Mutating an antibody Fv against a bacterial DUF2621 protein

The target is a bacterial protein of the DUF2621 family, or possibly one domain of it. Its site combines helical surfaces with a loop carrying acidic residues.

Target sequence: MQWDDAAEGVLATLCRMVPETIRELARASAHDESEAVTSERGAASVTVDDVVRGWIRTTPPEQRDGLVAVIESLDLEPERYVDELESGEGWEEEPEDSGM

Starting antibody Fv: VH: EVQLVESGGGLVQPGGSLRLSCAASGFTFSDYYMNWVRQAPGKGLEWVGQIASKTQGYTTHYAESVKGRFTISRDDSKNSLYLQMNSLKTEDTAVYYCARYSIISIEFDYWGQGTTVTVSS VL: DIVMTQTPLSLSVTPGQPASISCKSSQSRLDDFGPLLLNWVLQKPGQSPQRLIYEASERASGVPDRFSGSGSGTDFTLKISRVEAEDVGVYYCMQMLGPRTFGQGTKLEIK

Folding the sequences together gives this model.
Amino acid sequence: MQWDDAAEGVLATLCRMVPETIRELARASAHDESEAVTSERGAASVTVDDVVRGWIRTTPPEQRDGLVAVIESLDLEPERYVDELESGEGWEEEPEDSGM
Amino acid sequence: EVQLVESGGGLVQPGGSLRLSCAASGFTFSDYYMNWVRQAPGKGLEWVGQIASKTQGYTTHYAESVKGRFTISRDDSKNSLYLQMNSLKTEDTAVYYCARYSIISIEFDYWGQGTTVTVSS
Amino acid sequence: DIVMTQTPLSLSVTPGQPASISCKSSQSRLDDFGPLLLNWVLQKPGQSPQRLIYEASERASGVPDRFSGSGSGTDFTLKISRVEAEDVGVYYCMQMLGPRTFGQGTKLEIK
């Protein structure tokens, strides 16, 4: 899958923010999630937005509030990613309640 | 080769208006955030504001000292960045630079040569 | 706004001798992203500013390896191992979190 140059750069920058001992694991996970985001929207090239959304997916929901500052530091608008930042909880996977 | 060329500077009275332009070439202009930075005579650098790329919705941000008086805009079809300055004050006297933001290195990687604005009675 | 404080504001150096410039930020929020959000910019006499160091320690393309950046938290340093005549100018540190802010500048001169 092709990647925009800026998307590759953003992934590299995000990876420098994690401890070196887990950096390669974080890179691989975020790489795969970024490509998943691209594929889900039916596109052929990974964009900056796909990388940010992929990174949020690899971040535990309880730690996602800290990503607002990270996104701002890239001069990106956190409001673009509100759905991913707020909806990582299991509560949104409601069980079927039609079981009488 | 990336080039940024500012124009539109000049002498203007306090309370007046002036519009600066920055002509960009050598890169896909619509992909980049663009910034204005100014330097008063004998002083240091001061960030004025930025405008986002097309994919980030052209969102603008301003330094508090210019908010409400200055407006940044762009025309990607002309590879041009603009700074509309209204209600000018003597403290707005400066050389104005346009600068390209790099999301890869989180810095201003290219700067123009500057255009001089003088606000004086 | 985050205030960036440089010391010294002026530096006069014999060619071949080292130079060191300090930059301190006013806010702990910069601490969380310090090395990634701190740049050094050089303005040579009569020229526009130019990139020098990004992400606290990364040399921009074409910058000689006698320039090095370091720091963490709120304290950052630019070092020149051997000053040359072409290094004269004003050095600014610059932070990229929210509204961009610059240090006051350090004027480097050759004795």

Binder residues are marked VH or VL and numbered sequentially along each chain; unmarked residues belong to the target. All structures and binding effects here come from computation, and none has been measured.

1. VH Y33, in CDR-H1, rests against target D75 and hydrogen-bonds to its backbone. What does VH Y33G do? The variant underperforms the start in silico and is dropped. It cannot be placed reliably on the target, but glycine has no side chain to supply either contact, which probably explains the loss.

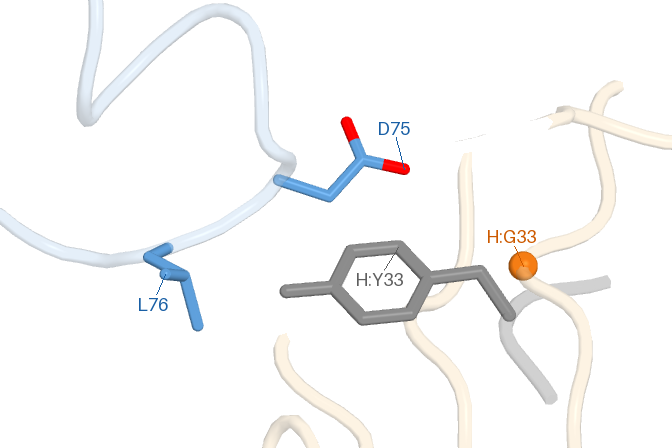
VH Y33G beside target D75 and L76, with the old side chain gray, the new one orange and target residues blue. Dashes in these pictures mark polar contacts in a single prediction; the text goes by what most predictions agree on, which may be fewer bonds.

2. VH T55, in CDR-H2, makes a backbone hydrogen bond to target R80. Does VH T55S matter? It is predicted to be harmless but no help, so the start stays. The bond persists, as expected for one that needs no particular side chain, and VH I106 picks up a contact with T13.

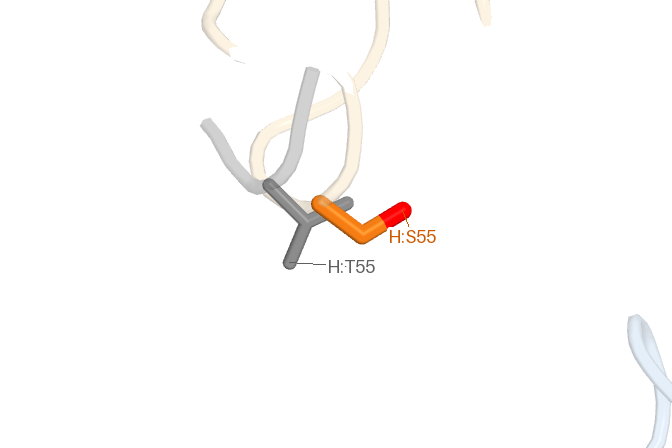
VH T55S, with no target residue near enough to draw.

3. VL R100, in CDR-L3, forms a salt bridge with target D75. How does VL R100Y fare? The predicted effect is strongly negative, and arginine stays. No trustworthy pose emerges, although tyrosine's lack of a charge to pair with the aspartate is a likely cause.

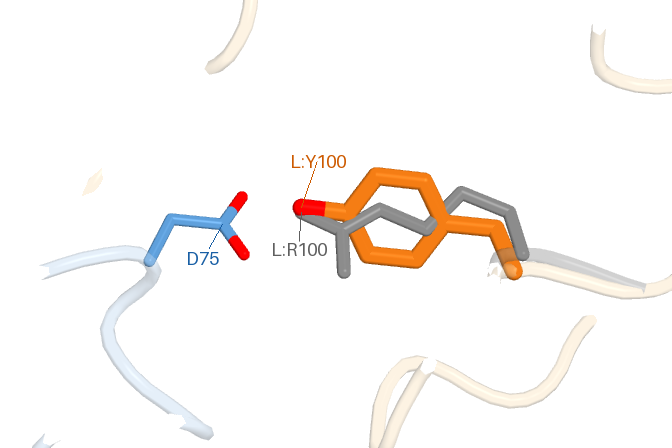
VL R100Y near target D75, with the variant overlaid on the earlier pose.

4. VH I104, in CDR-H3, lies against target A6 and G9 and makes a backbone hydrogen bond to T13. What follows from VH I104A? It is expected to enhance affinity greatly, giving the best design so far. Alanine keeps the G9 contact, and its backbone now bonds to both T13 and R16, suggesting that a smaller side chain lets the loop settle against the helix. Elsewhere, VH Y32 meets D5, VH Q56 leaves R80, and VH D31 approaches the like charges of D4 and D5.

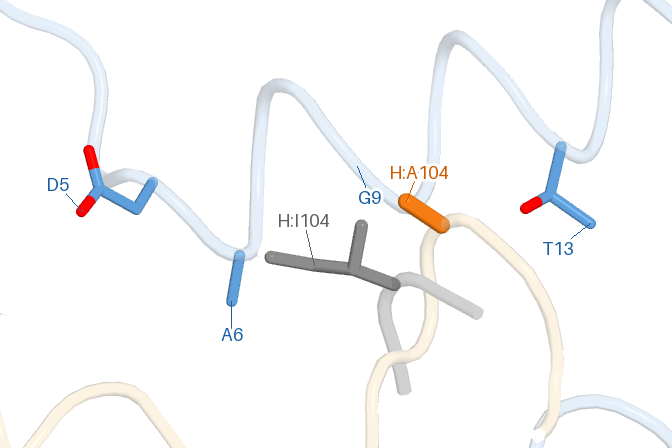
VH I104A with target D5, A6, G9 and T13.

5. VL R100 pairs its guanidinium group with target D75. What is the effect of VL R100K? The variant outperforms the best design so far in silico and replaces it. Lysine keeps the salt bridge, while VH Q50 gains a hydrogen bond to D75 and VL L36 a contact with M17. VH Y32 loses D5, and VL P35 loses M17 and S73. The more compact cation may fit better among the groups around D75.

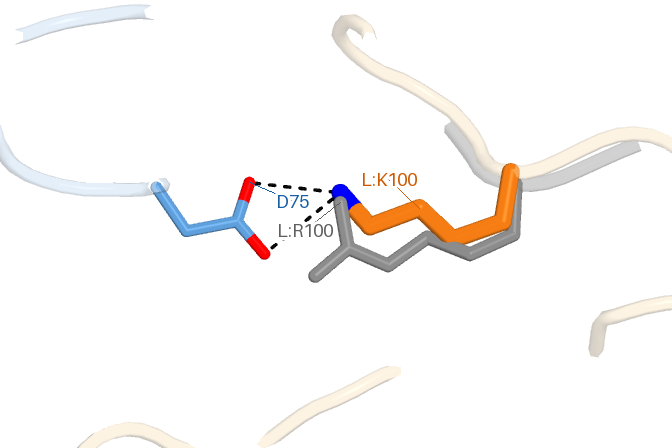
VL R100K next to target D75.

6. VH S105, in CDR-H3, only grazes target T13 and R16. What does VH S105E bring? It is predicted to be harmful and is not kept. Glutamate stays just as marginal and forms no salt bridge with R16, while VL P35 replaces VL L36 against M17. These contacts do not clearly explain the loss.

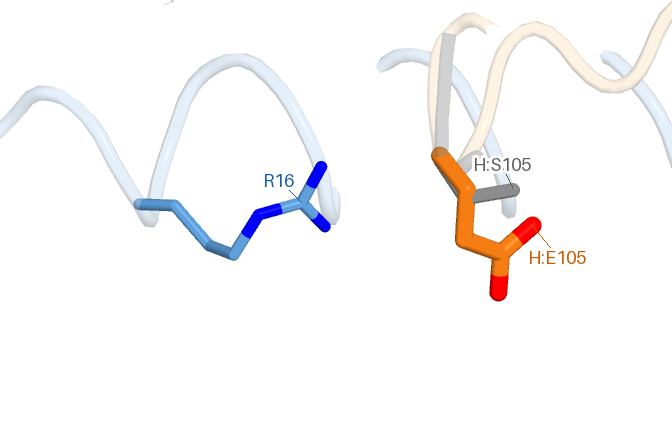
VH S105E near target R16.

7. VH T55 now touches target T47 as well as bonding to R80. How does VH T55S fare in this setting? The predicted effect is neutral, and threonine stays. Serine gives up T47 but keeps the backbone bond, and M17 again trades VL L36 for VL P35. The T47 contact seems to be worth little.

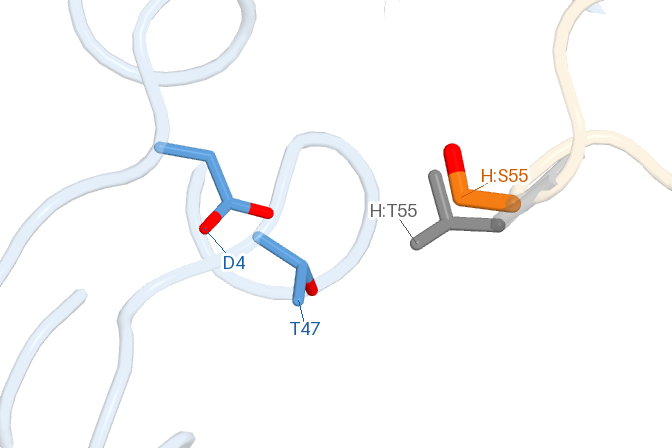
VH T55S with target D4 and T47.

8. VH Q56, in CDR-H2, hydrogen-bonds to target D49 and leans on L76. What happens with VH Q56M? The variant is far inferior by the score and is discarded. Methionine touches V48, D49, L76 and R80 but makes no hydrogen bond, and VH T55 loses T47. Covering charged residues without offering a polar partner probably costs more than the added packing returns.

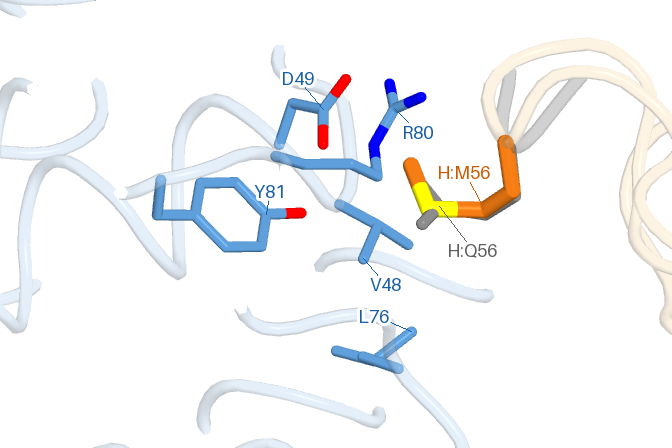
VH Q56M among target V48, D49, L76, R80 and Y81.

9. VH Y101, in CDR-H3, sits against target D75 and hydrogen-bonds to the backbone of L74. Does VH Y101F change anything? It is expected to reduce affinity, so tyrosine remains. The ring still meets D75, but the L74 bond disappears, as does the contact of VH T55 with T47. The missing hydroxyl is the likely reason.

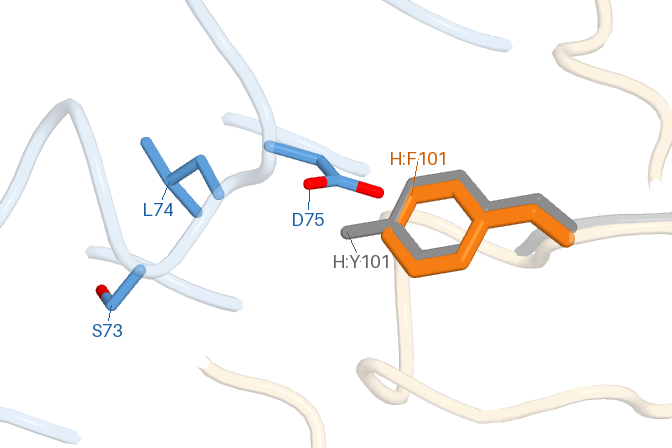
VH Y101F beside target S73, L74 and D75.

10. VH Q56 still bonds to target D49 and touches L76. What about VH Q56E? The two designs are about level by the score, and glutamine stays. Glutamate keeps L76, forms a salt bridge with R80 and hydrogen-bonds to Y81, but lies close to the negative D49. The new polar partners plausibly offset that repulsion.

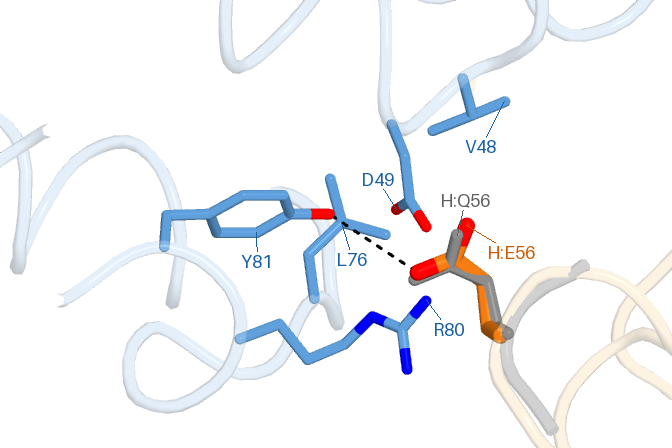
VH Q56E among target V48, D49, L76, R80 and Y81.

11. VL F33, in CDR-L1, nestles against target A69, V70 and S73. How does VL F33Y compare? It performs about equally in silico and is not adopted. Tyrosine only brushes M17, G66 and V70, so the original packing may contribute little.

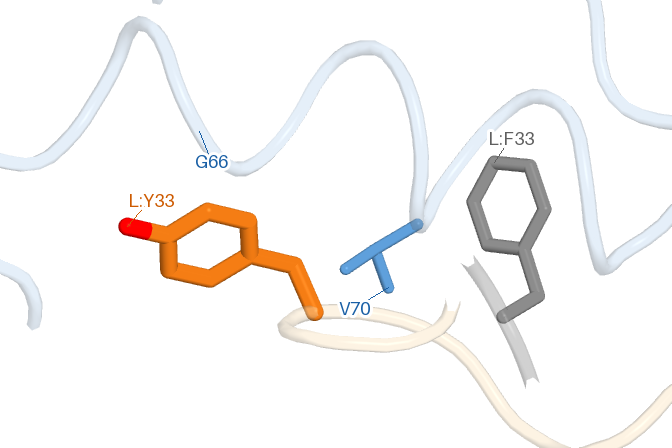
VL F33Y with target G66 and V70, the old binder overlaid on the new pose.

12. VL R29, also in CDR-L1, has just a glancing contact with target E72. What does VL R29F do? Predicted affinity is essentially unchanged, and arginine stays. Phenylalanine finds no lasting target contact, consistent with a position at the edge of the interface.

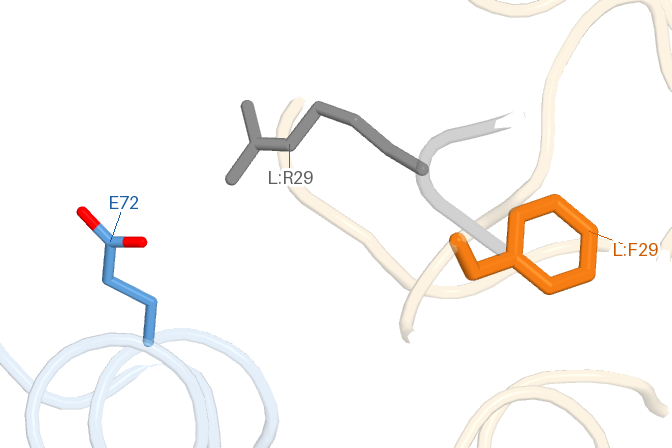
VL R29F near target E72.

13. VL K100 holds a salt bridge to target D75. What comes of VL K100Q? The mutation is predicted to be very harmful and is rejected. As with tyrosine, the variant has no dependable pose. Both cations bridge to D75 and both neutral residues fare badly, which points to a need for positive charge.

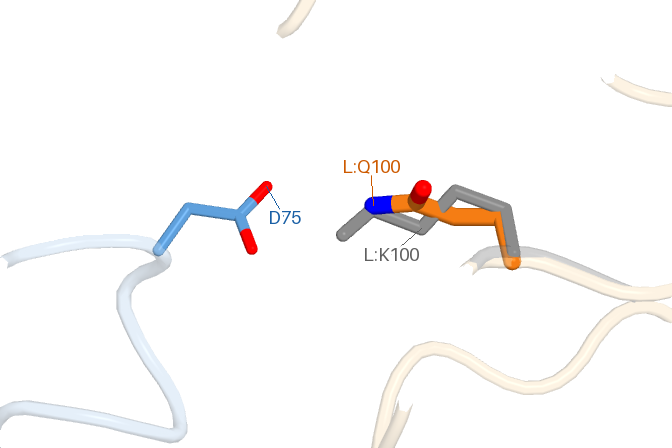
VL K100Q near target D75, with the variant overlaid on the earlier pose.

14. VH Y33 contacts target D75 through both packing and a hydrogen bond to its backbone. How does VH Y33W turn out? It underperforms the best design so far in silico and is set aside. Tryptophan keeps the bond but lies against L76 instead, and VH T55 loses T47. Taken with glycine, this suggests that tyrosine's size suits the space beside D75.

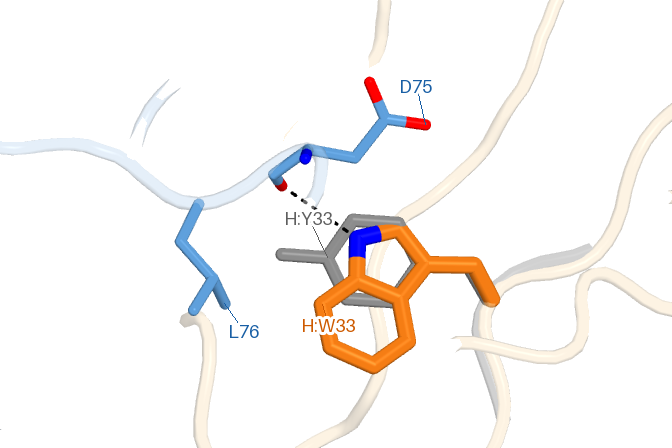
VH Y33W beside target D75 and L76.

15. VL G98, in CDR-L3, has no consistent contact with the target. What is the result of VL G98R? The variant is superior by the score and becomes the best design so far. Arginine lies along D75, forms salt bridges with D75 and E77, and hydrogen-bonds to the backbone of D75 and L76. VL L97 gains S73, VL P35 takes over M17 from VL L36, and VH T55 loses T47. The benefit probably comes from a long cation reaching both acids of the loop.

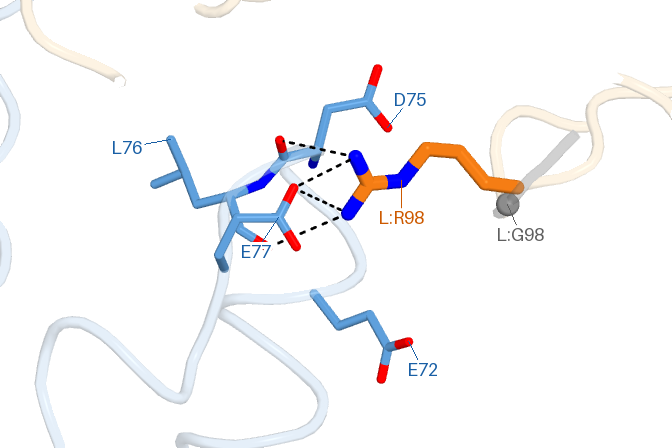
VL G98R with target E72, D75, L76 and E77.

16. VH I106, in CDR-H3, fits against target T13 and L74. Where does VH I106F lead? The predicted effect of this step is negative, so isoleucine stays. Phenylalanine touches the same residues, but the pose shifts. VH Y101 bonds to D75 instead of the L74 backbone, VH I103 loses G9, VH T59 meets E77, and VH D31 leaves D4. The ring may be too bulky for the earlier arrangement.

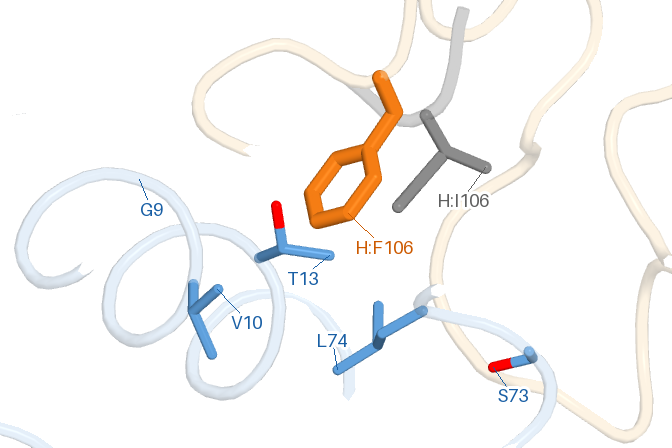
VH I106F among target G9, V10, T13, S73 and L74.

The best design overall comes from step 15. It carries VH I104A, VL R100K and VL G98R, and it far outperforms the start in silico, with a confidently modelled interface.

Final sequence: VH: EVQLVESGGGLVQPGGSLRLSCAASGFTFSDYYMNWVRQAPGKGLEWVGQIASKTQGYTTHYAESVKGRFTISRDDSKNSLYLQMNSLKTEDTAVYYCARYSIASIEFDYWGQGTTVTVSS VL: DIVMTQTPLSLSVTPGQPASISCKSSQSRLDDFGPLLLNWVLQKPGQSPQRLIYEASERASGVPDRFSGSGSGTDFTLKISRVEAEDVGVYYCMQMLRPKTFGQGTKLEIK

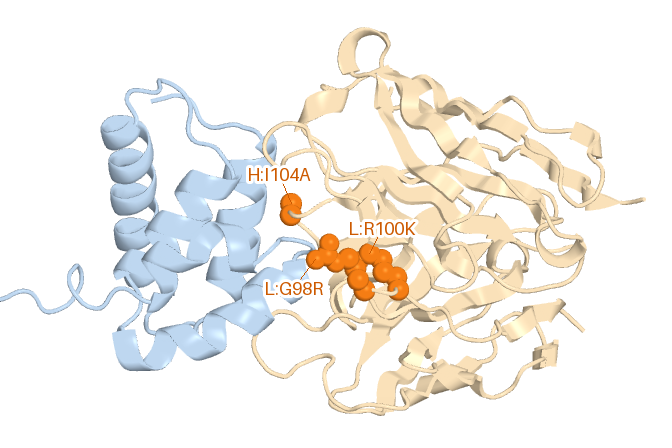
The whole final complex, with the target pale blue, the binder pale orange and side chains that differ from the start as orange spheres.

The predictions favor a binder that surrounds the target's acidic loop, especially D75, with cations and hydrogen-bond donors. That means lysine at VL 100, arginine at VL 98, and tyrosines at VH 33 and VH 101 to reach the target backbone. VH Q50 and VH H61 also bond to this loop in the model, and VL E55 pairs with R16, though none of the three is varied here.

Against the helices, the predictions favor a small residue at VH 104 and isoleucine over phenylalanine at VH 106, alongside the hydrophobic packing of VH I103. VH 56 does best with a polar side chain, while VH 55, VL 29 and VL 33 tolerate the mutations tried. The changes to avoid are neutralizing VL 100, putting methionine at VH 56 or glutamate at VH 105, replacing either tyrosine, and adding bulk where CDR-H3 meets the helices.